How a nanobody meets the H77 helix of an antibiotic biosynthesis monooxygenase

What would you offer a histidine that sits on an exposed helix, with leucines on either side and glycines close by? That residue is H77, the most distinctive feature of this site. The target is an antibiotic biosynthesis monooxygenase from Actinomycetota, and the chain shown may be one domain of it. Around H77 lie apolar L73 and L80, small A74, G78 and G81, and acidic D71. M6 and M68 form a greasy patch nearby, and a strand runs through G87, G88 and A89.

Target sequence: MSGRIMFATMKTQPGKRAALVEAFAQMFESAAGEDGTLAYVLVEADDDPDTLYMWEHYTDQAAMDTHMASDALAALHGALGEYLADGGAVTGTIVRSI

The binder is a nanobody, numbered sequentially along its chain. At the start, its S33 hydrogen-bonds to H77, while F37, A50 and F112 pack against that histidine. F99 reaches L73 and L80, S55 hydrogen-bonds to D71, and F103 covers the methionines.

Starting binder: QVQLQESGGGLVQAGGSLRLSCAASGRTSDLPSIGWFRQAPGKEREFVAAVTWKSGSTYYADSVKGRFTISRDNAKNTVFLQMNSLKPEDTAVYYCAGFTASFGISPGGKLFYWGKGTQVTVSS

Predicted complex (target, then binder):
Amino acid sequence: MSGRIMFATMKTQPGKRAALVEAFAQMFESAAGEDGTLAYVLVEADDDPDTLYMWEHYTDQAAMDTHMASDALAALHGALGEYLADGGAVTGTIVRSI
Amino acid sequence: QVQLQESGGGLVQAGGSLRLSCAASGRTSDLPSIGWFRQAPGKEREFVAAVTWKSGSTYYADSVKGRFTISRDNAKNTVFLQMNSLKPEDTAVYYCAGFTASFGISPGGKLFYWGKGTQVTVSS
Repeated sequence: MSGRIMFATMKTQPGKRAALVEAFAQMFESAAGEDGTLAYVLVEADDDPDTLYMWEHYTDQAAMDTHMASDALAALHGALGEYLADGGAVTGTIVRSI
Repeated sequence: QVQLQESGGGLVQAGGSLRLSCAASGRTSDLPSIGWFRQAPGKEREFVAAVTWKSGSTYYADSVKGRFTISRDNAKNTVFLQMNSLKPEDTAVYYCAGFTASFGISPGGKLFYWGKGTQVTVSS
């Protein structure tokens, strides 16, 4: 299994984590129809009520670029700007998996 | 890097109109959308409107639908907010903002770029 991986950390404004999770619902619906998006995983941090993680797996860079240019991701603009205090992402390639 | 510069704020009577501009420069191809947020004193920052760079789709907060119109000029890398039928509750600092699609975060890397803001004051 190969491809492009993205890990993102999203730090929300205080008390806004659940609202941001809800706002992602439309993005998940869109991502489910993206043939090149192999995994799209939103995670609530156990010990930090204002942190979310995102794990994403794409077949290649073109698939990642397609996701990043989608109208559904752009539609999150409002929720990201209102609810996100900080965040960042890193990318990589799978070297092993089961 | 993306830089966003707002202009067009000011003082206006209730019922009046203003047009805000946001000039984008730098690697603007990294922005899937550009939009406007506002923050009044003592209140949380709230979304106003956004437009997507590729498709031109527009999104509005319920509080401004029918009164505000967002548009873009891709040749000038500029986004506009036409604000009509202004109310005193529209008084705020208005910020232009964009979500970046860049990967590979440098020290201090950001998912969102913000302008410096422009004051809009609506008097009764």

Structures and outcomes alike are computed, not measured, so whether any of these designs truly binds is unknown. Each mutant below is compared with the incumbent, the best design so far.

1. What happens when two small residues of the binder's CDR3 grow, through G98T and S102F? The mutant comes out ahead in the prediction and becomes the incumbent. The contacts don't say why: position 98 only grazes the target's H77 before and after, and neither S102 nor F102 holds a steady contact. The two substitutions arrive together, so neither earns the credit alone.

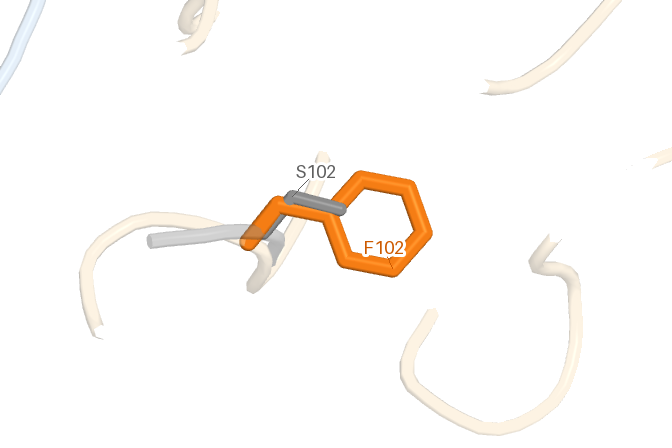
Close-up of S102F, with the old side chain in gray and the new one in orange; no target residue is close enough to be drawn. In every panel, a dashed line is a polar contact in that particular model; only those that persist from model to model count as bonds in the text.

2. Can leucine stand in for the phenylalanine near the end of CDR3, in the single substitution F112L? Computed binding goes down sharply, and the incumbent stays. F112 packs on the target's H77, L80 and G81, whereas the mutant's placement is too uncertain to read its contacts. Perhaps leucine, smaller and without an aromatic ring, covers too little of the helix in this setting.

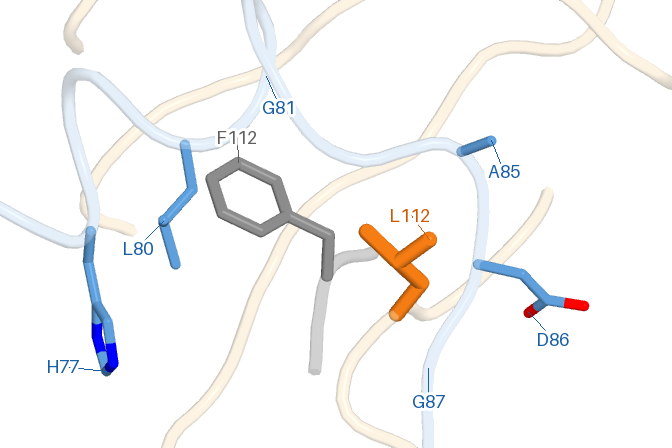
Close-up of F112L near target residues H77, L80 and G81.

3. How does the binder take four substitutions spread over its three loops: I34M in CDR1, K54R in CDR2, and S106P and L111F in CDR3? It is far inferior by the score, so the incumbent is kept. There, I34 lightly touches the target's H77, L111 packs on L84, G87 and G88, and K54 and S106 hold nothing steady. The mutant gives no dependable pose. Proline's stiff backbone at 106 may disturb the loop, but the group can't be untangled.

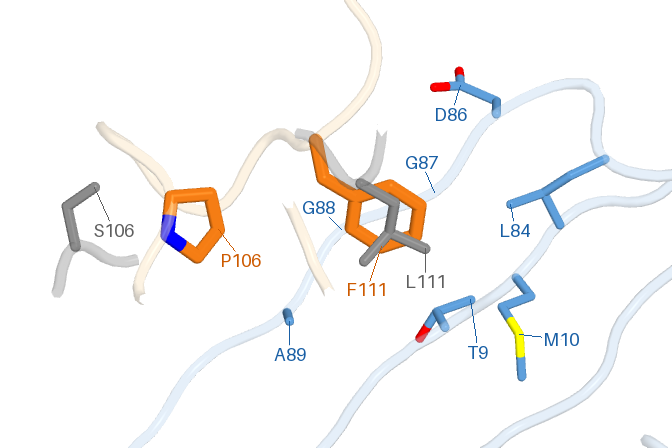
Close-up of L111F and S106P near target residues L84, G87 and G88.

4. What if F112L returns with F99L beside it in CDR3, and I34V in CDR1? The mutant scores level with the incumbent, which is retained. L99 keeps F99's contacts with the target's L73 and L80 and adds H77. L112 gives up H77 and G81, stays on L80 and picks up L84, while position 34 still only brushes H77. Apolar contact seems to be redistributed rather than lost, which may be why F112L costs less in this company.

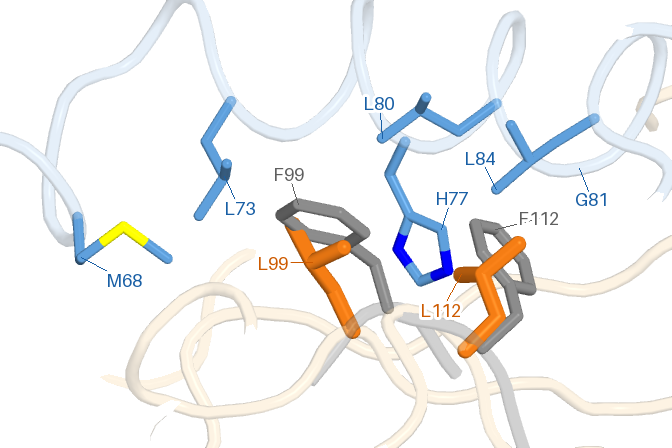
Close-up of F112L and F99L near target residues L73, H77, L80 and L84.

5. And if position 99 becomes tyrosine instead, with F99Y, G109P and F112L all in CDR3? This mutant is predicted to bind much more weakly, and the incumbent holds. It loses a trustworthy view of F99 on the target's L73 and L80, of F112 on H77, L80 and G81, and of G109's light touch on G87, G88 and A89. F112L is already costly alone, so it may account for much of the drop; the shares of the other two remain unknown.

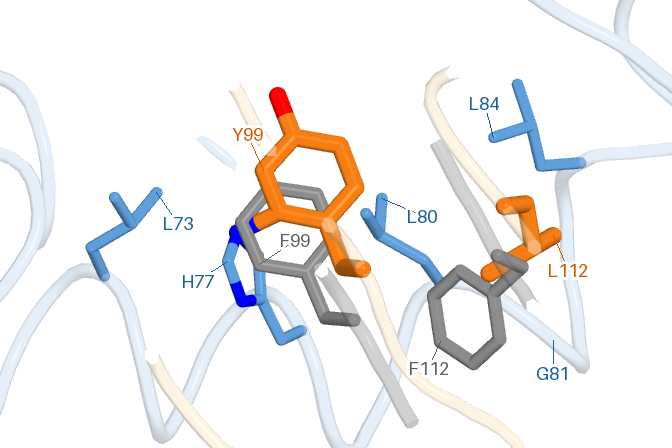
Close-up of F99Y and F112L near target residues L73, H77 and L80.

6. Does the binder notice T52P in CDR2 together with L111F in CDR3? Hardly: the prediction calls it a draw, and the incumbent remains. P52 packs on the target's A74 just as T52 does. F111 keeps L84 and G88, drops G87, and reaches A8 and M10. Both leucine and phenylalanine are apolar, which probably lets either one serve here.

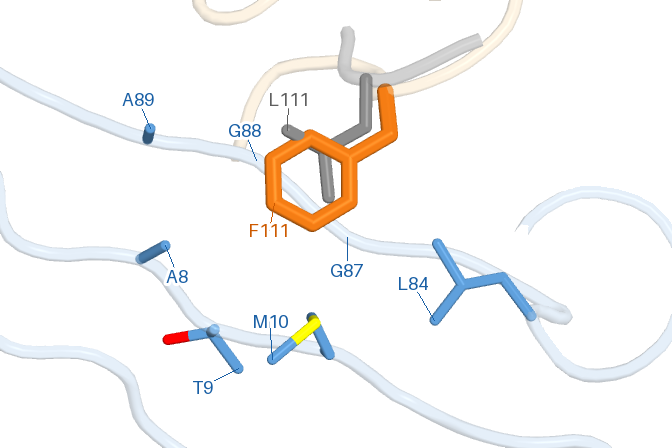
Close-up of L111F near target residues A8, M10, L84 and G88.

7. Suppose the residues around the target's H77 turn more polar, through S33Q in CDR1, A50R in CDR2 and F112H in CDR3. How does that mutant fare? Very poorly by the score, and it is not carried forward. In the incumbent, S33 hydrogen-bonds to H77 while A50 and F112 pack on it; the mutant's own arrangement can't be trusted. One plausible cause is A50R, which puts a long, charged side chain where a small one sits.

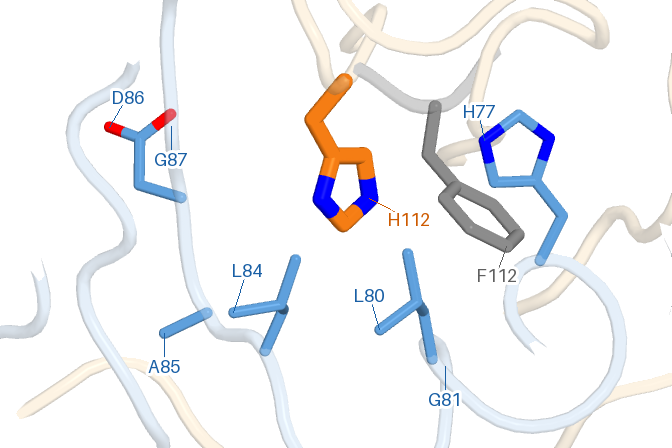
Close-up of F112H near target residues H77, L80 and G81.

8. What does a positive charge do beside the methionines, when F103R and T98G in CDR3 join S55G in CDR2? The mutant is inferior by the score, though not drastically, and the incumbent stays. R103 keeps the target's M68 but loses M6, and G55 no longer hydrogen-bonds to D71. New packing by S33 and T52 on L73, and by F99 on L76, doesn't make up for this. Losing the serine's polar side chain opposite an acidic residue is a likely part of the cost.

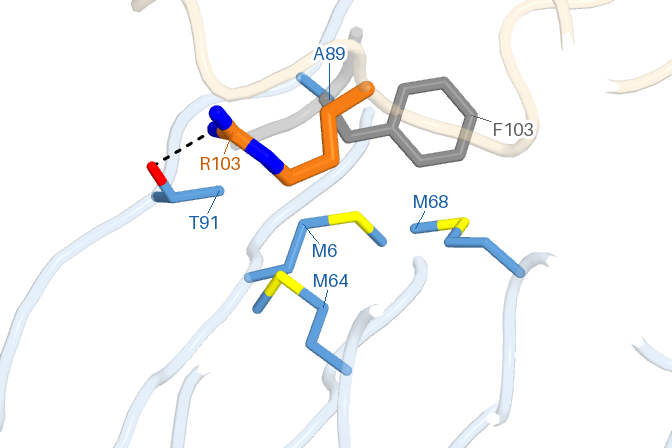
Close-up of F103R near target residues M6, M64 and M68.

9. Now remove that side chain altogether: F103G, with F99L and F112L also in CDR3, and Y59K in CDR2. Is this too much change at once? Apparently not, for it is superior by the score and becomes the incumbent. G103 lightly touches the target's M6, M64, A89, V90 and T91. K59 packs on A74 as well as A75, L99 gains H77, and L112 trades H77 and G81 for L84. Elsewhere, P32 meets M68 and S57 meets D71. Since F99L and F112L only broke even earlier, alongside I34V, the advance may owe something to Y59K, F103G or both.

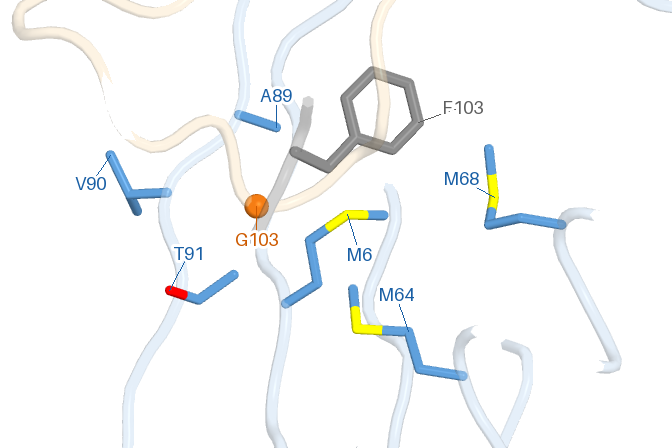
Close-up of F103G near target residues M6, M64, M68 and A89.

10. How much does the new leucine at 99 matter, if L99A alone trims it back? A great deal: computed binding goes down steeply, and the incumbent keeps its leucine. L99 packs on the target's L73, H77 and L80, and the trimmed version has no reliable pose. Alanine is probably too small to fill that space.

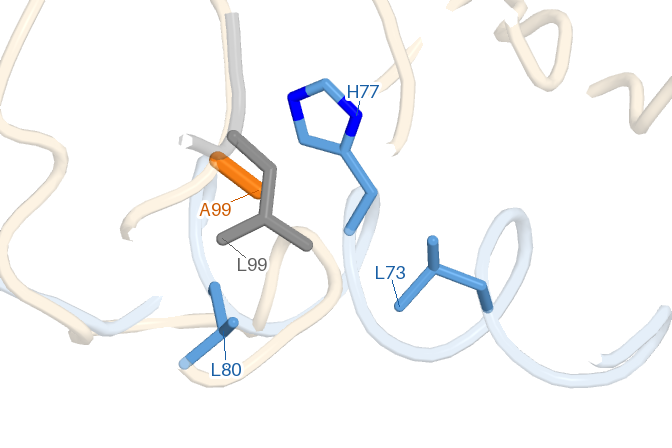
Close-up of L99A, laid onto the earlier design's pose, near target residues L73, H77 and L80.

11. Would more aromatic rings help, with I34W in CDR1 and F102Y, G109Y and L111F in CDR3? The mutant falls far behind in the prediction and is dropped. In the incumbent, F102 packs on the target's M6, M68 and A89, while the backbones of G109 and L111 pair with those of A89 and G87. None of this can be confirmed in the mutant. Added bulk at 34 and 109 may be what crowds the fit.

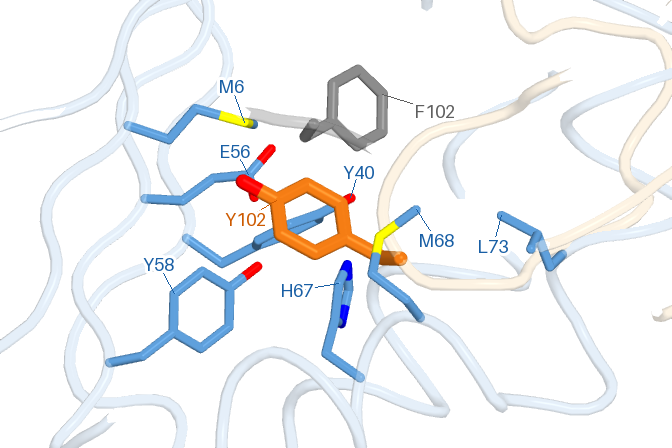
Close-up of F102Y, laid onto the earlier design's pose, near target residues M6 and M68.

12. What of S33Y in CDR1, T58Q in CDR2, and G103Y and G109S in CDR3? This one, too, is predicted to bind far more weakly, leaving the incumbent in place. S33 packs on the target's L73 and H77 and hydrogen-bonds to H77, T58 grazes A74, and G109 pairs with A89 through its backbone. The model settles on no clear replacement. Tyrosine's size at 33 or 103 may be the trouble.

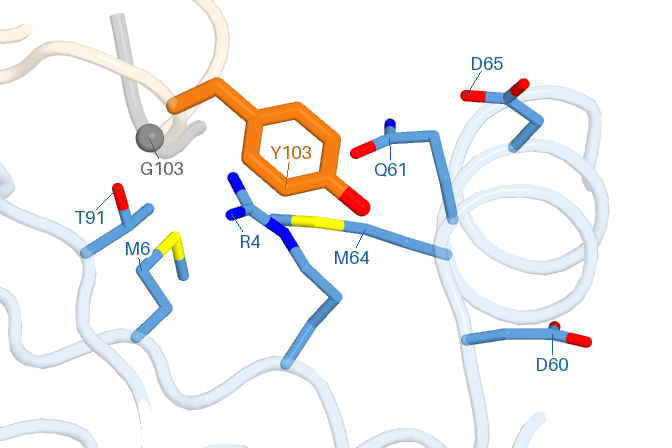
Close-up of G103Y, laid onto the earlier design's pose, near target residues M6, M64, D65 and T91.

13. Can the loops spare some side chains and a charge, with S55G in CDR2 and F102G, K110E and L111F in CDR3? By the score, no: the mutant is far inferior, and the incumbent stands. F102 packs on the target's M6, M68 and A89, L111 covers M10, L84, G87 and G88, and S55 and K110 make only light contact. The mutant's contacts are unreadable. F102G strips away a large apolar surface, a likely contributor among the four.

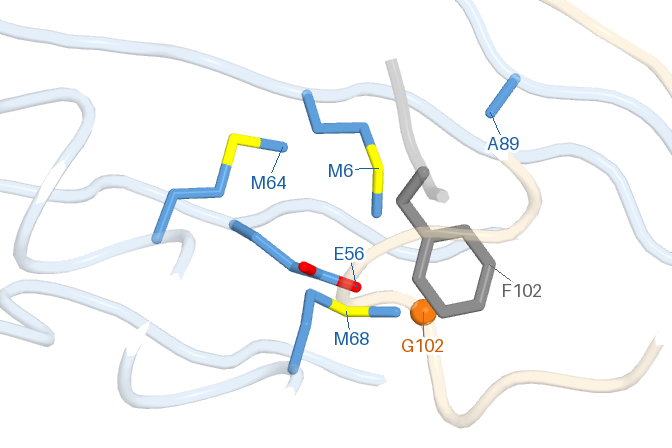
Close-up of F102G, laid onto the earlier design's pose, near target residues M6, M68 and A89.

14. Might arginine suit an acidic neighbor, in S57R of CDR2, paired with G103L in CDR3? The pair comes out far behind in the prediction, and the incumbent is unchanged. S57 hydrogen-bonds to and packs on the target's D71, while G103 skims M6, M64, A89, V90 and T91. Opposite charges should attract, so charge at 57 doesn't explain the fall; the extra bulk of either substitution might.

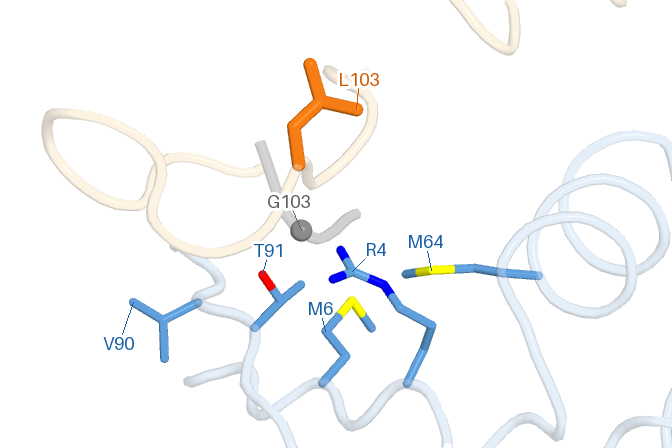
Close-up of G103L, laid onto the earlier design's pose, near target residues M6, M64, V90 and T91.

15. What becomes of H77 when S33P changes CDR1 and G103S changes CDR3? The mutant is inferior by the score, by a plain margin, and is set aside. P33 packs on the target's A74 and loses both the packing and the hydrogen bond S33 makes with H77. S103 holds nothing steady, T52 and K59 leave A74, and the binder's D30 nears the like-charged D65. A new backbone hydrogen bond from G35 to H77 doesn't compensate. Proline has no hydroxyl to replace serine's, which probably hurts.

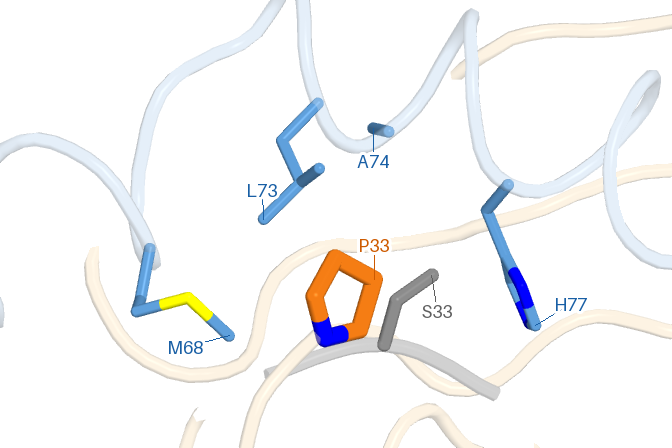
Close-up of S33P near target residues L73, A74 and H77.

16. How do A50G in CDR2 and G103T and L111P in CDR3 fare together? Computed binding drops heavily, so the incumbent survives. A50 packs on the target's A74, and L111 packs on M10, L84, G87 and G88 while its backbone pairs with G87. The mutant offers no firm contacts to compare. Proline's restricted backbone is poorly suited to such pairing, a probable source of trouble.

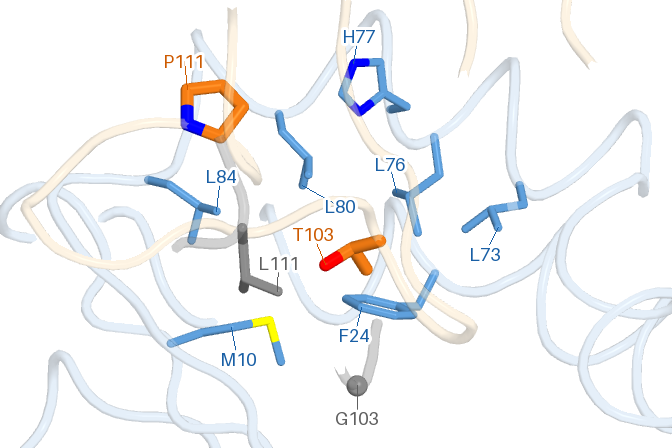
Close-up of L111P and G103T near target residues M10, H77, L80 and L84.

17. Does a tryptophan that touches nothing matter, when W53T alone changes CDR2? It does in the prediction: the mutant comes out ahead and is the new incumbent. Neither W53 nor T53 has a steady contact with the target, and A97 even loses its backbone hydrogen bond to H77. The contacts leave this gain unexplained, though here the credit belongs to one substitution.

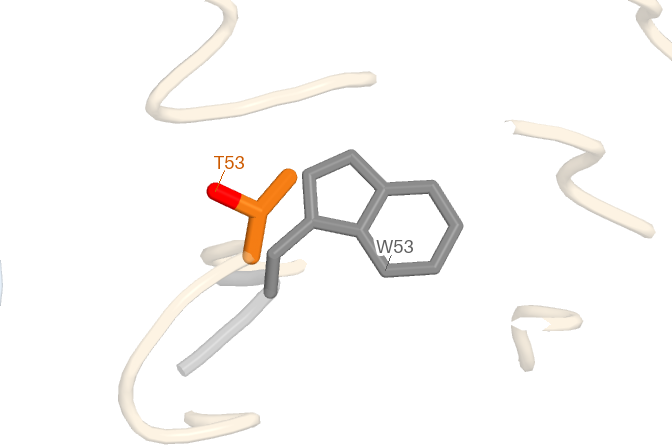
Close-up of W53T, with no target residue close enough to be drawn.

18. What do three apolar swaps do: P32V and I34M in CDR1, with A101V in CDR3? The mutant is predicted to bind more tightly and takes over as incumbent. V101 now packs on the target's M68, which A101 doesn't reach. V32 keeps L73 but lets go of M68, and M34 still just grazes H77. S33 and L99 lose contact with L73, and F102 with M68. Valine's larger apolar side chain at 101 may help, although the three are never separated.

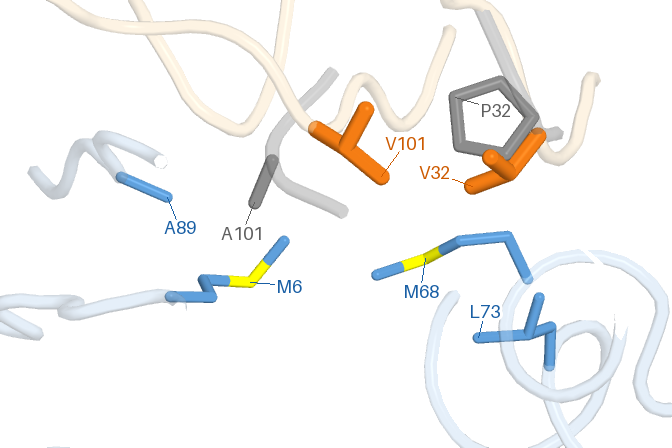
Close-up of P32V and A101V near target residues M68 and L73.

19. Finally, can CDR3 carry more charge, with L99R and K110R, plus G103S? The mutant is predicted to bind far more weakly, and the incumbent is kept. L99 packs on the target's H77 and L80, K110 forms a salt bridge with D86, and G103 pairs with A89 through its backbone. The mutant's pose is unreliable. Since K110R preserves the positive charge, L99R is the likelier culprit, setting a charge against an apolar surface.

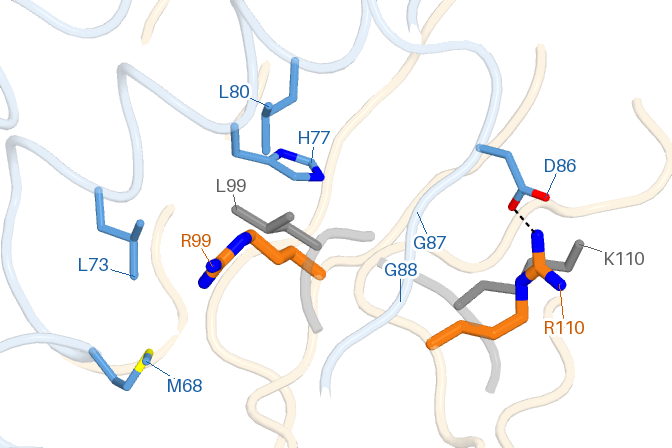
Close-up of L99R and K110R near target residues H77, L80 and D86.

The overall best is therefore the mutant that brought in V32, M34 and V101, and it is far superior to the starting binder by the score.

Final binder: QVQLQESGGGLVQAGGSLRLSCAASGRTSDLVSMGWFRQAPGKEREFVAAVTTKSGSTKYADSVKGRFTISRDNAKNTVFLQMNSLKPEDTAVYYCATLTVFGGISPGGKLLYWGKGTQVTVSS

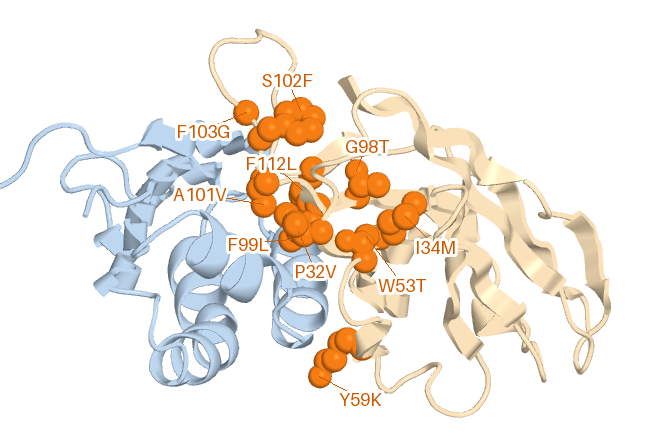
The whole final complex, with the target in pale blue, the binder in pale orange, and the side chains that differ from the start as orange spheres.

So what does this target want from a binder? Around H77, the predictions favor a small polar residue at 33, where serine hydrogen-bonds to the histidine; glutamine, tyrosine and proline all came in losing groups. They favor a mid-sized apolar side chain at 99, against H77 and L80. Alanine fails there on its own, and arginine fails in company. Leucine at 112 does well only alongside leucine at 99.

Toward D71, serines at 55 and 57 supply hydrogen bonds, and K59 lies along A74 and A75. Small A50 fits the helix, and both larger arginine and smaller glycine sat in losing groups. Near the strand, glycine at 103 is favored over every later replacement, though each was tested with other changes. Position 111 wants an apolar side chain and a backbone free to pair with G87, while K110 answers acidic D86. V101 adds apolar cover on M68.

The framework helps as well: F37 and W114 pack on G81, R45 hydrogen-bonds to its backbone, and F47 meets G78 and E82. These were never varied, so their importance is untested. What the predictions advise against is charge facing the leucines, bulk in tight places and proline where the backbone must pair. The gain from W53T is a reminder that contacts don't explain everything.